# Reading a minibinder's interface with a HicB family protein

A cysteine sits on a helix of this target, a HicB family protein from Bacteroidota, with a glutamate one turn away and a tyrosine one turn in the other direction. Beside the helix lies a sheet rich in acidic side chains.

Target sequence: MGHLHYKGYIGSVEYSEEDNSLYGETLGMKRNAITYEGTSISELEADFQEGVDCYLEYCETSGIEPEKAFGDSLSVVIPADIHRKVVLLAERKGVSVDVFVRESLAKRVTAEL

Starting binder sequence: GRSPPIAYVYFRRSRDEEPKAVQLEARSRDSLRRKVRRAREKYKGDEVVISSDEEVREIIAEQ

A model of the two together, with the target as the first chain:
């Protein structure tokens, strides 16, 4: 199943047997969701783009900072022994833990996608 | 074209969860009804409708 992309937002593509149409909503947003639908891929994409534009306009006129899809931070709990090893490896490489983790994740994502 | 106003429906599953604002913007009454139905199927909890549009509030209340 493919995804829609517009202005940094990512949206799902799903099929409704009940409505015999396509629909979806934005991914990676915790506080908001933008919904859309269409009877063709072209209509679906148009509704998605309009939904994103309406959301951004609403934020601007309301003085609200738009929520980014998949924000810049991720919180995880890792075992203490892994945490220690990450710190030691970052020190050996001469980088901060943040840089070490970001580079490691970027490498793995690039290898897998 | 003219779009209906943005309607935000907040879903609160528990007192400790952040509510989620689901945008139900649509070009027709039937499209709005479908979006409301799908949102209610996916998001359970208390609803708080934020819309100045009487037609939007009426459609949401019908379901």
């Amino acid at each position: 199943m493919g995804h829609l992309h517009y202005k940094g937002y990512i949206g799902s593509v799903e099929y409704s047997e009940e409505d015999n149409s396509l629909y979806g909503e934005t991914l990676g947003m915790k506080r908001n969701a933008i919904t859309y639908e269409g009877t063709s891929i072209s209509e679906l994409e148009a509704d998605f783009q309009e939904g994103v534009d309406c959301y951004l306009e609403y934020c601007e006129t309301s003085g609200i900072e738009p929520e980014k899809a998949f924000g810049d931070s991720l919180s995880v709990v890792i075992p203490a022994d892994i945490h220690r090893k990450v710190v030691l490896l970052a020190e050996r490489k001469g980088v901060s833990v943040d840089v070490f983790v970001r580079e490691s994740l970027a490498k793995r994502v690039t290898a897998e996608l | 074209g003219r779009s209906p106003p943005i309607a935000y429906v907040y879903f609160r599953r528990s007192r400790d969860e952040e509510p989620k604002a689901v945008q139900l913007e649509a070009r027709s009454r039937d499209s709005l009804r479908r979006k409301v139905r799908r949102a209610r199927e996916k998001y359970k909890g208390d609803e708080v409708v934020i819309s100045s549009d009487e037609e939007v509030r009426e459609i949401i209340a019908e379901q």

All structures and outcomes here are expected from computation, not measured, and real binding may differ.

The 63-residue binder pairs its second strand with the target's Arg31 to Thr35, lays its first strand against Cys54 and Tyr58, and turns its first helix toward the acidic sheet. Every swap is in the binder, and each mutant is compared with the incumbent, the best design so far.

## Tyrosine 8 to phenylalanine, arginine 34 to glutamine

Do Phe8 and Gln34 disrupt association with the target? Yes, it is predicted to weaken.

On the first strand, Phe8 still rests against the target's Tyr58. On the first helix, Arg34 lay against the target's Asp19 and formed a salt bridge with Glu37, whereas neutral Gln34 only grazes them. The lost charge is the likelier cost.

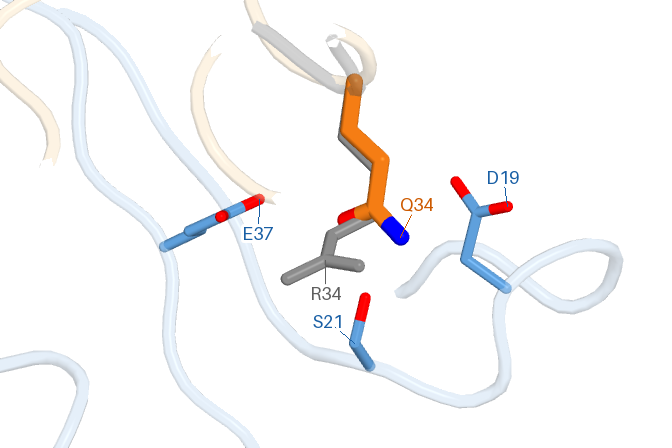
Arginine 34 to glutamine near Asp19, Ser21 and Glu37, with the old side chain gray, the new one orange and target residues blue. These views use one predicted model apiece and draw its polar contacts as dashes; the text goes by what most predictions agree on, which may be fewer bonds.

## Alanine 21 to proline, glutamine 23 to histidine

How would you rate Pro21 with His23? Harmful, the prediction says.

Both sit on the pairing strand. Proline has no backbone NH to donate, and position 21 loses its hydrogen bond with the target's Arg31. His23 gives up glutamine's bonds to the backbone of the target's Gly51 and Tyr55. Either loss could loosen the strand.

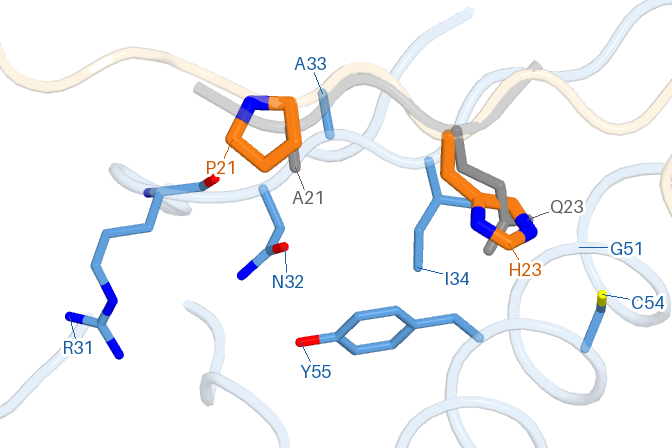
Alanine 21 to proline and glutamine 23 to histidine, with target Arg31, Ala33, Gly51 and Tyr55.

## Valine 22 to phenylalanine, arginine 37 to leucine

Is complex formation favoured or disfavoured by Phe22 and Leu37? Disfavoured, as modelled.

The larger ring on the second strand finds only valine's old partner, the target's Ala33. On the helix, Leu37 drops arginine's salt bridges to the target's Glu18 and Asp19, probably a poor trade beside acidic residues.

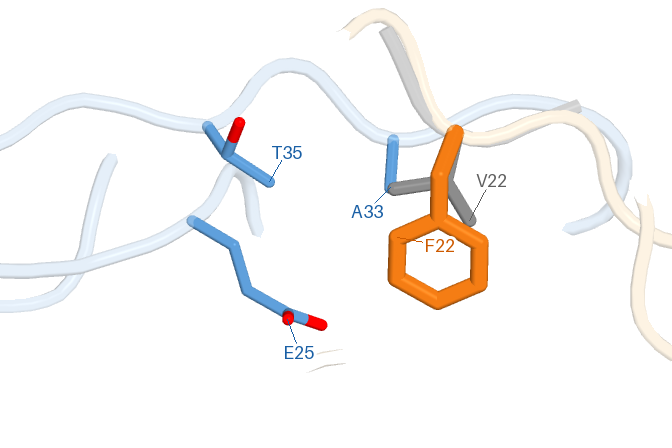
Valine 22 to phenylalanine near target Glu25, Ala33 and Thr35.

## Lysine 20 to arginine, arginine 34 to glutamine

Does the binder bind better with Arg20 and Gln34? No, it is predicted to bind far worse.

Lys20, on the second strand, hydrogen-bonded to the backbone of the target's Met29, and Arg34 paired with Glu37. This mutant has no reliably modelled placement, so contacts cannot explain the drop. Gln34 fared less badly alongside Phe8, hinting that bulkier Arg20 adds trouble.

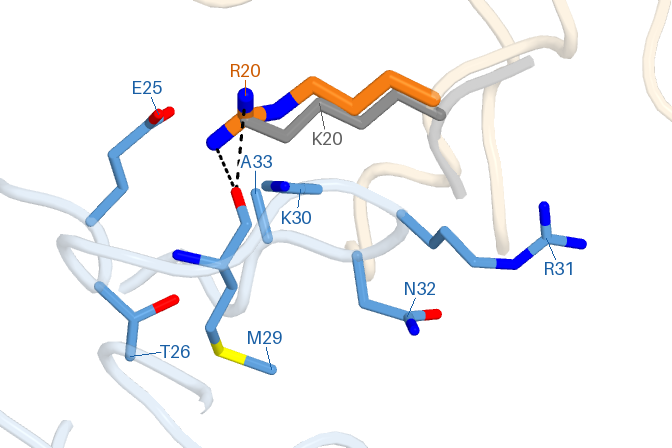
Lysine 20 to arginine by the target's Met29 to Ala33.

## Proline 5 to tyrosine, glutamate 25 to leucine

Up, down or flat: where do Tyr5 and Leu25 send binding? Sharply up, by prediction, and this mutant becomes the incumbent.

The binder's Glu25, on the second strand, held a negative charge close to the target's Asp47 and Glu50. Leucine removes that repulsion and nestles against Glu50 and Cys54, which plausibly explains the gain. Position 5, on the first strand, has no lasting contact before or after, though an indirect contribution is possible.

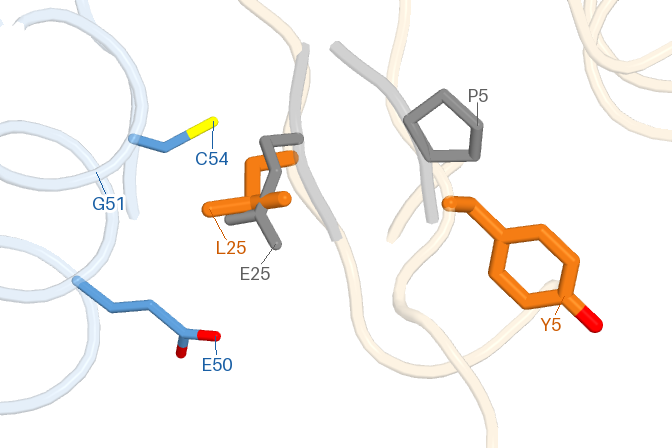
Glutamate 25 to leucine and proline 5 to tyrosine, with target Glu50, Gly51 and Cys54.

## Lysine 35 to phenylalanine, tyrosine 43 to lysine

Are Phe35 and Lys43 a help, a hindrance or neither? A large hindrance, in the model.

Both are on the first helix. Lys35 formed a salt bridge with the target's Asp47; phenylalanine instead leans on Tyr23, Glu25 and Thr35. Lys43 loses tyrosine's hydrogen bond and packing with the target's Glu25. The binder shifts, suggesting that one or both original residues held it in place.

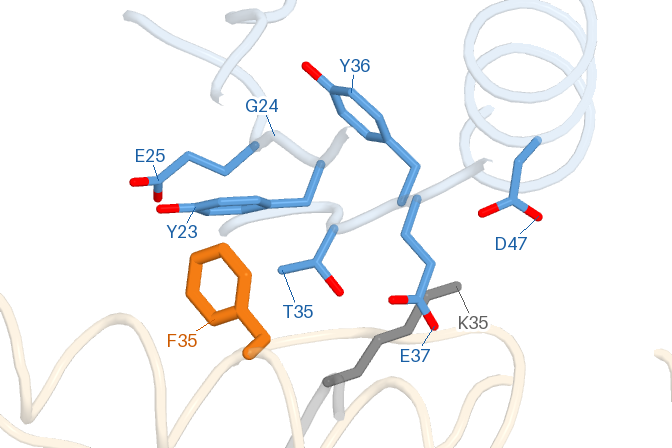
Lysine 35 to phenylalanine among target Tyr23, Glu25, Thr35 and Asp47.

## Lysine 20 to histidine, lysine 35 to glutamate

Do His20 and Glu35 disrupt association? Yes, according to the prediction.

His20 touches the target's Lys30 but loses the bond to Met29. Glu35 replaces the Asp47 salt bridge with a like charge near the target's Glu37, presumably unwelcome. The binder shifts, and its Ala21 loses backbone pairing with the target's Arg31 and Ala33.

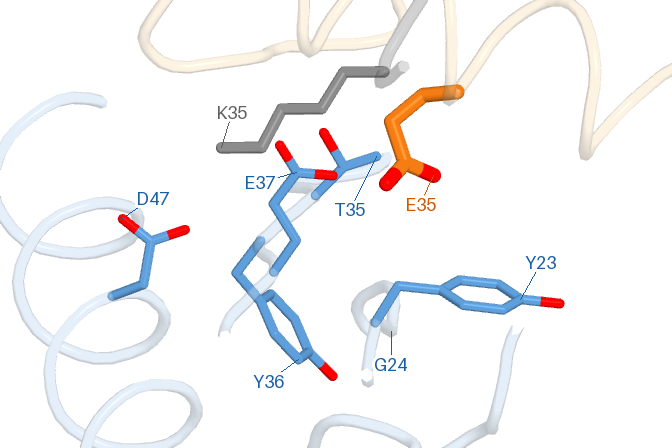
Lysine 35 to glutamate near target Thr35, Glu37 and Asp47.

## Lysine 20 to glutamate, leucine 25 to serine

What rating do Glu20 and Ser25 deserve? Harmful to predicted binding.

Glu20 only brushes the target's loop around Met29, and its carboxylate cannot donate lysine's hydrogen bond. Small, polar Ser25 gives up leucine's packing on the target's Glu50 and Cys54. Both losses may count.

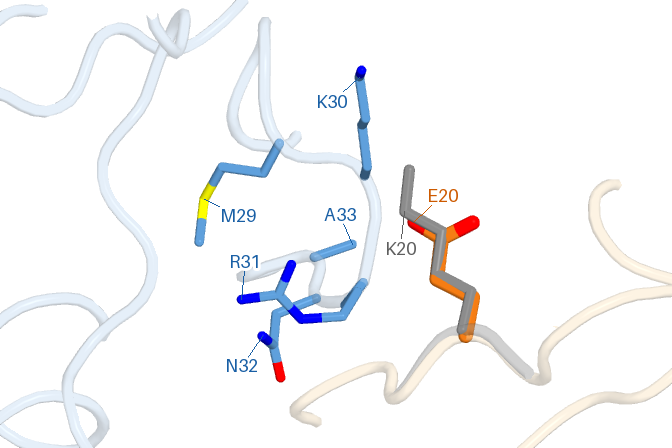
Lysine 20 to glutamate beside target Met29, Lys30, Arg31 and Asn32.

## Glutamine 23 to tyrosine, leucine 24 to asparagine

Do Tyr23 and Asn24 favour or disfavour the complex? They disfavour it, as computed.

Tyr23 keeps the strand pairing and lies against the target's Ile34, Tyr55 and Tyr58, while neighbouring Asn24 gains a hydrogen bond to Thr35. Yet glutamine's bonds to the backbone of the target's Gly51 and Tyr55 disappear, and these may be worth more than the additions.

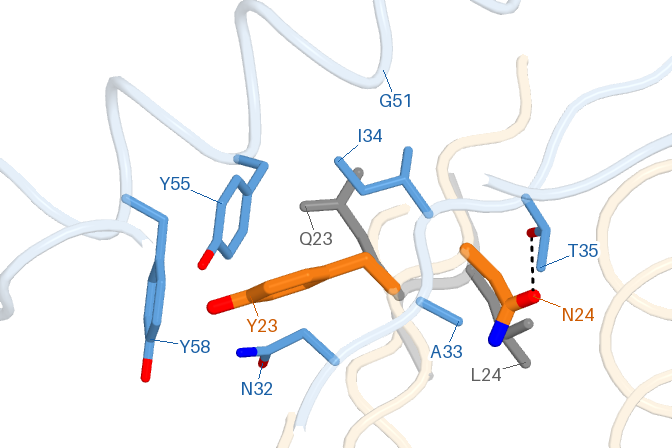
Glutamine 23 to tyrosine and leucine 24 to asparagine, with target Ile34, Thr35, Tyr55 and Tyr58.

## Leucine 25 to phenylalanine, tyrosine 43 to isoleucine

Is binding better with Phe25 and Ile43? No, it is expected to be worse.

Phe25 covers the same target residues as leucine, Glu50 and Cys54. Ile43, with neither tyrosine's reach nor its hydroxyl, loses the target's Glu25. That looks the likelier cause, although the strand pairing also frays at the target's Thr35.

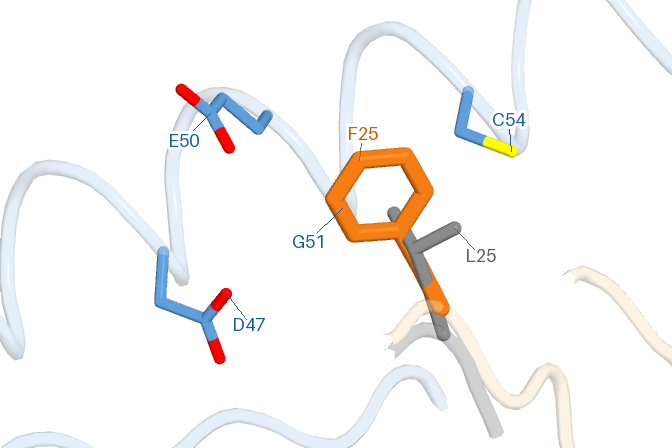
Leucine 25 to phenylalanine beside target Asp47, Glu50 and Cys54.

## Glutamate 18 to tyrosine, arginine 27 to methionine

Does binding go up, go down or stay flat with Tyr18 and Met27? Down, in the prediction.

Both are in binder loops. Position 18 had no steady partner, and tyrosine merely skims the target's Arg31. Uncharged Met27 forfeits the salt bridge with the target's Glu50, apparently with nothing to compensate.

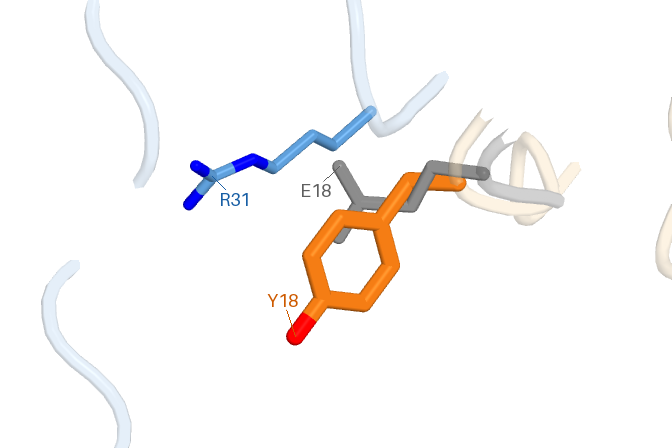
Glutamate 18 to tyrosine near target Arg31.

## Arginine 34 to aspartate, arginine 37 to asparagine

What is your verdict on Asp34 with Asn37? A serious hindrance, as modelled.

The helix loses its salt bridges from these positions to the target's Glu18, Asp19 and Glu37. Asn37 finds no stable partner, and Asp34 puts a negative charge beside Asp19. Attraction has seemingly turned into repulsion.

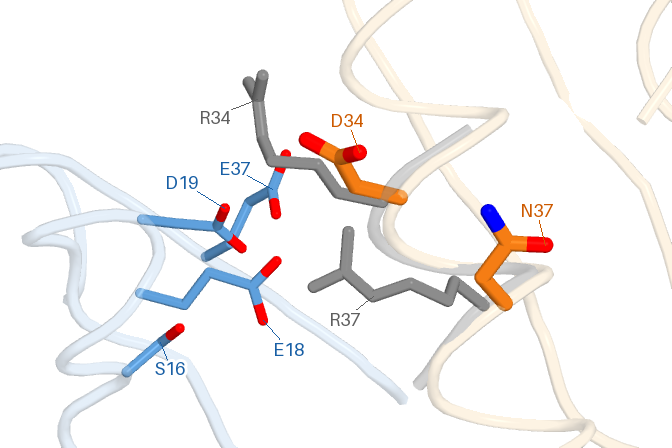
Arginine 34 to aspartate and arginine 37 to asparagine, facing target Glu18, Asp19 and Glu37.

## Glutamine 23 to tyrosine, arginine 38 to histidine

Is association disrupted by Tyr23 and His38? Yes, the model expects so.

Tyr23 again trades hydrogen bonds to the target's helix for packing. On the binder's helix, His38 hydrogen-bonds to the target's Asp19 but, being shorter and mostly neutral, loses arginine's salt bridges to Asp19 and Glu37. The blame cannot be divided.

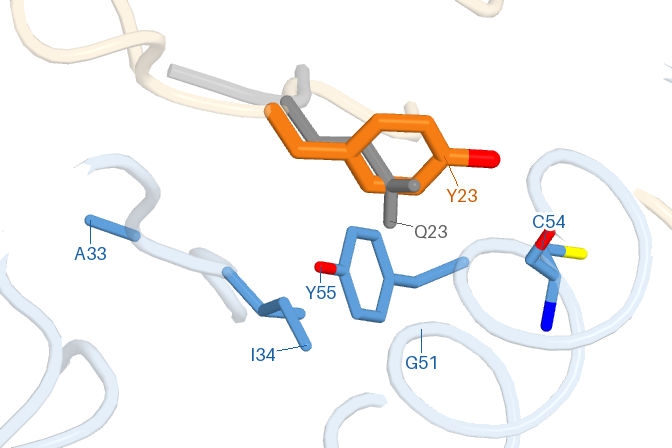
Glutamine 23 to tyrosine among target Ile34, Gly51, Cys54 and Tyr55.

## Isoleucine 6 to leucine, alanine 21 to glutamine

How do Leu6 and Gln21 rate? Beneficial, by prediction, making this mutant the incumbent.

On the first strand, Leu6 keeps isoleucine's contact with the target's Cys54. Gln21 preserves the backbone pairing and adds side-chain hydrogen bonds to the target's Asn32 and Tyr58, beyond alanine's ability. These may explain the gain, but neither swap is tested alone.

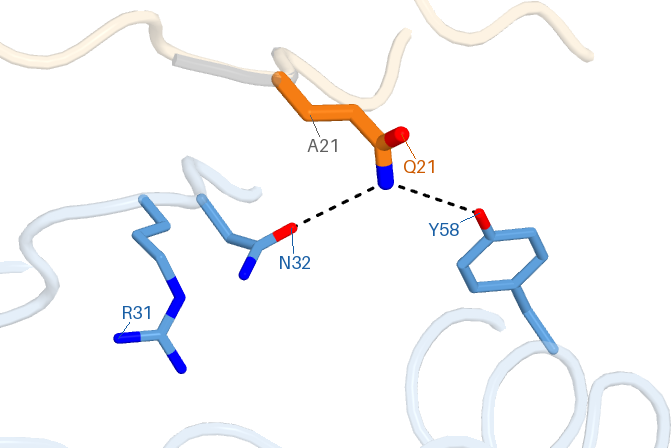
Alanine 21 to glutamine with target Arg31, Asn32 and Tyr58.

## Arginine 2 to glycine, arginine 57 to leucine

Is the complex favoured or disfavoured by Gly2 and Leu57? Neither; predicted binding is about the same, and the incumbent stays.

Position 2, in the opening loop, hardly reaches the target's Glu50 either way. Position 57, on the second helix, has no steady target contact. These charges appear dispensable.

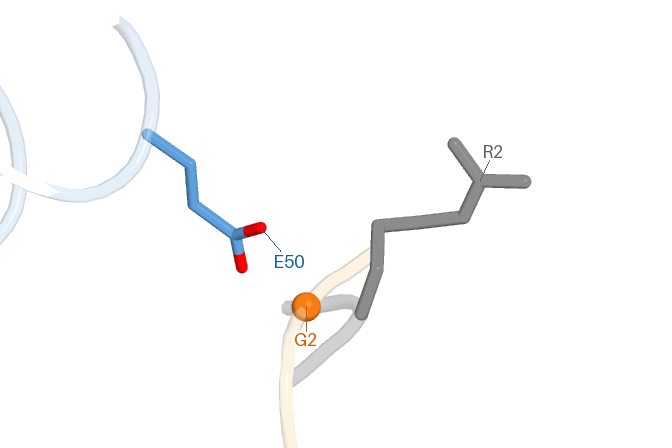
Arginine 2 to glycine near target Glu50.

## Arginine 27 to lysine, alanine 61 to arginine

Does the binder do better with Lys27 and Arg61? No, about the same in the model, so neither is kept.

Lys27 maintains the salt bridge with the target's Glu50 that methionine lost, suggesting that either positive side chain serves. Position 61, on the second helix, stays out of the interface.

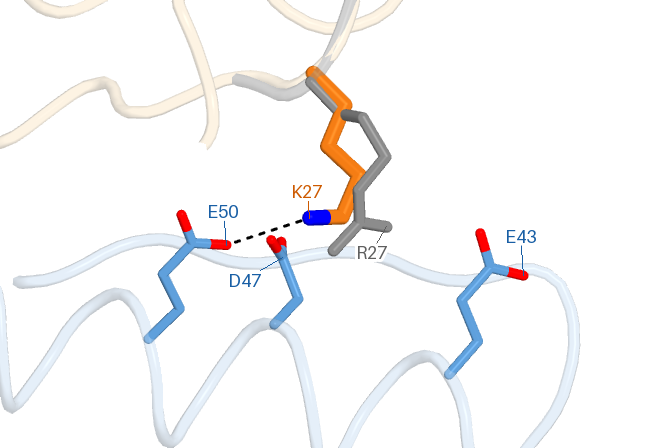
Arginine 27 to lysine near target Glu43, Asp47 and Glu50.

## Tyrosine 8 to phenylalanine, glutamate 62 to alanine

Up, down or flat for Phe8 with Ala62? Essentially flat, as computed, and the incumbent remains.

Phe8 still meets the target's Tyr58, and position 62 on the second helix has no steady partner. Tyr8's hydroxyl seems optional, which points toward Gln34 in the first mutant. Gln21's hydrogen bond to the target's Tyr58 also vanishes at no evident cost.

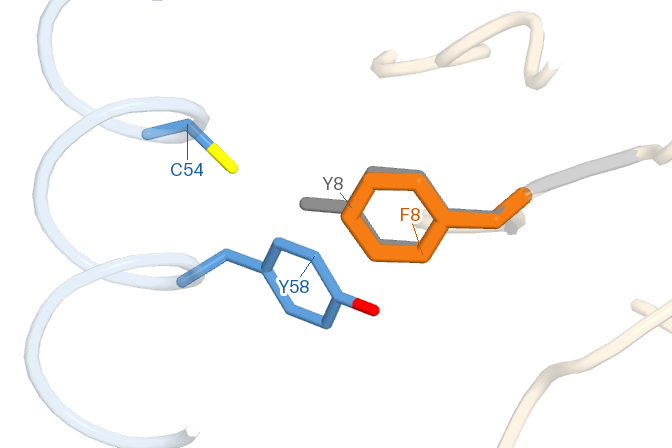
Tyrosine 8 to phenylalanine beside target Cys54 and Tyr58.

## Arginine 37 to asparagine, tyrosine 43 to proline

Do Asn37 and Pro43 help, hinder or do neither? They hinder predicted binding greatly.

Asn37 loses the salt bridges to the target's Glu18 and Asp19, and Pro43 loses the target's Glu25. Proline may also distort the helix. The binder adopts a different placement, perhaps because both anchors are gone.

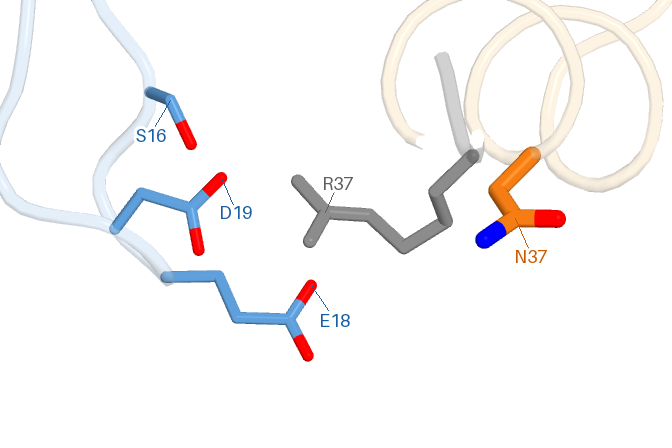
Arginine 37 to asparagine near target Ser16, Glu18 and Asp19.

## Proline 19 to leucine, tyrosine 43 to leucine

Do Leu19 and Leu43 disrupt association? Yes, severely, in the prediction.

Loop position 19 only grazes the target with either residue, though proline may brace the adjoining strand. Leu43 loses the target's Glu25, and the binder's hydrogen bonds from Lys20 to Met29 and from Gln23 to Thr35 are partly or wholly lost.

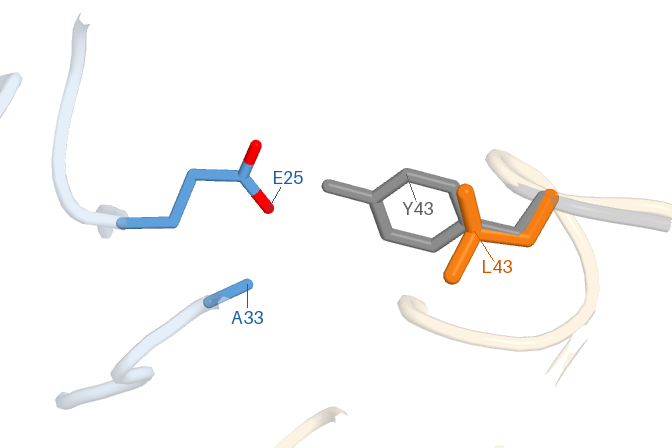
Tyrosine 43 to leucine near target Glu25 and Ala33.

## What this target wants from a binder

The best design carries proline 5 to tyrosine, isoleucine 6 to leucine, alanine 21 to glutamine and glutamate 25 to leucine. It is predicted, with a confidently modelled interface, to bind far better than the start.

Final sequence: GRSPYLAYVYFRRSRDEEPKQVQLLARSRDSLRRKVRRAREKYKGDEVVISSDEEVREIIAEQ

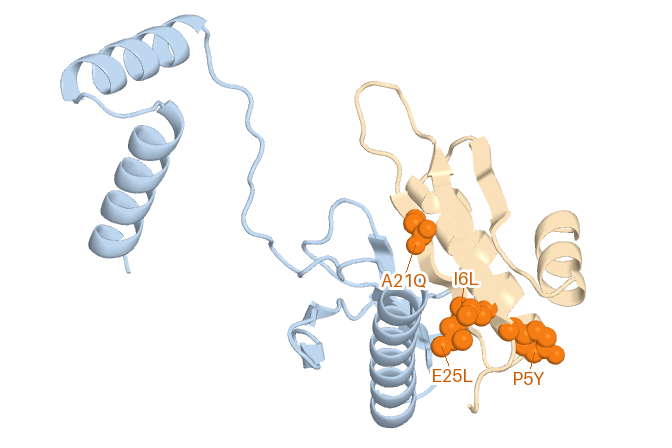
The final complex, with the target pale blue, the binder pale orange and side chains that differ from the start as orange spheres.

Because the swaps come in pairs, each preference is an inference. The predictions favour an unbroken binder strand along the target's Arg31 to Thr35, with Lys20, Gln21 and Gln23 offering side-chain hydrogen bonds. Around the target's Cys54 they favour leucines at binder positions 6 and 25, and against its Tyr58 an aromatic ring at position 8.

They also favour positive side chains facing the target's acids: Arg34, Arg37 and Arg38 toward Glu18, Asp19 and Glu37, Lys35 toward Asp47, and arginine or lysine at position 27 toward Glu50. The binder's Tyr43 is worth keeping against the target's Glu25, since every mutant replacing it fares worse.

The predictions argue against acidic residues at binder positions 25, 34 and 35, proline in the pairing strand, and trading salt bridges or Gln23's hydrogen bonds for bulk.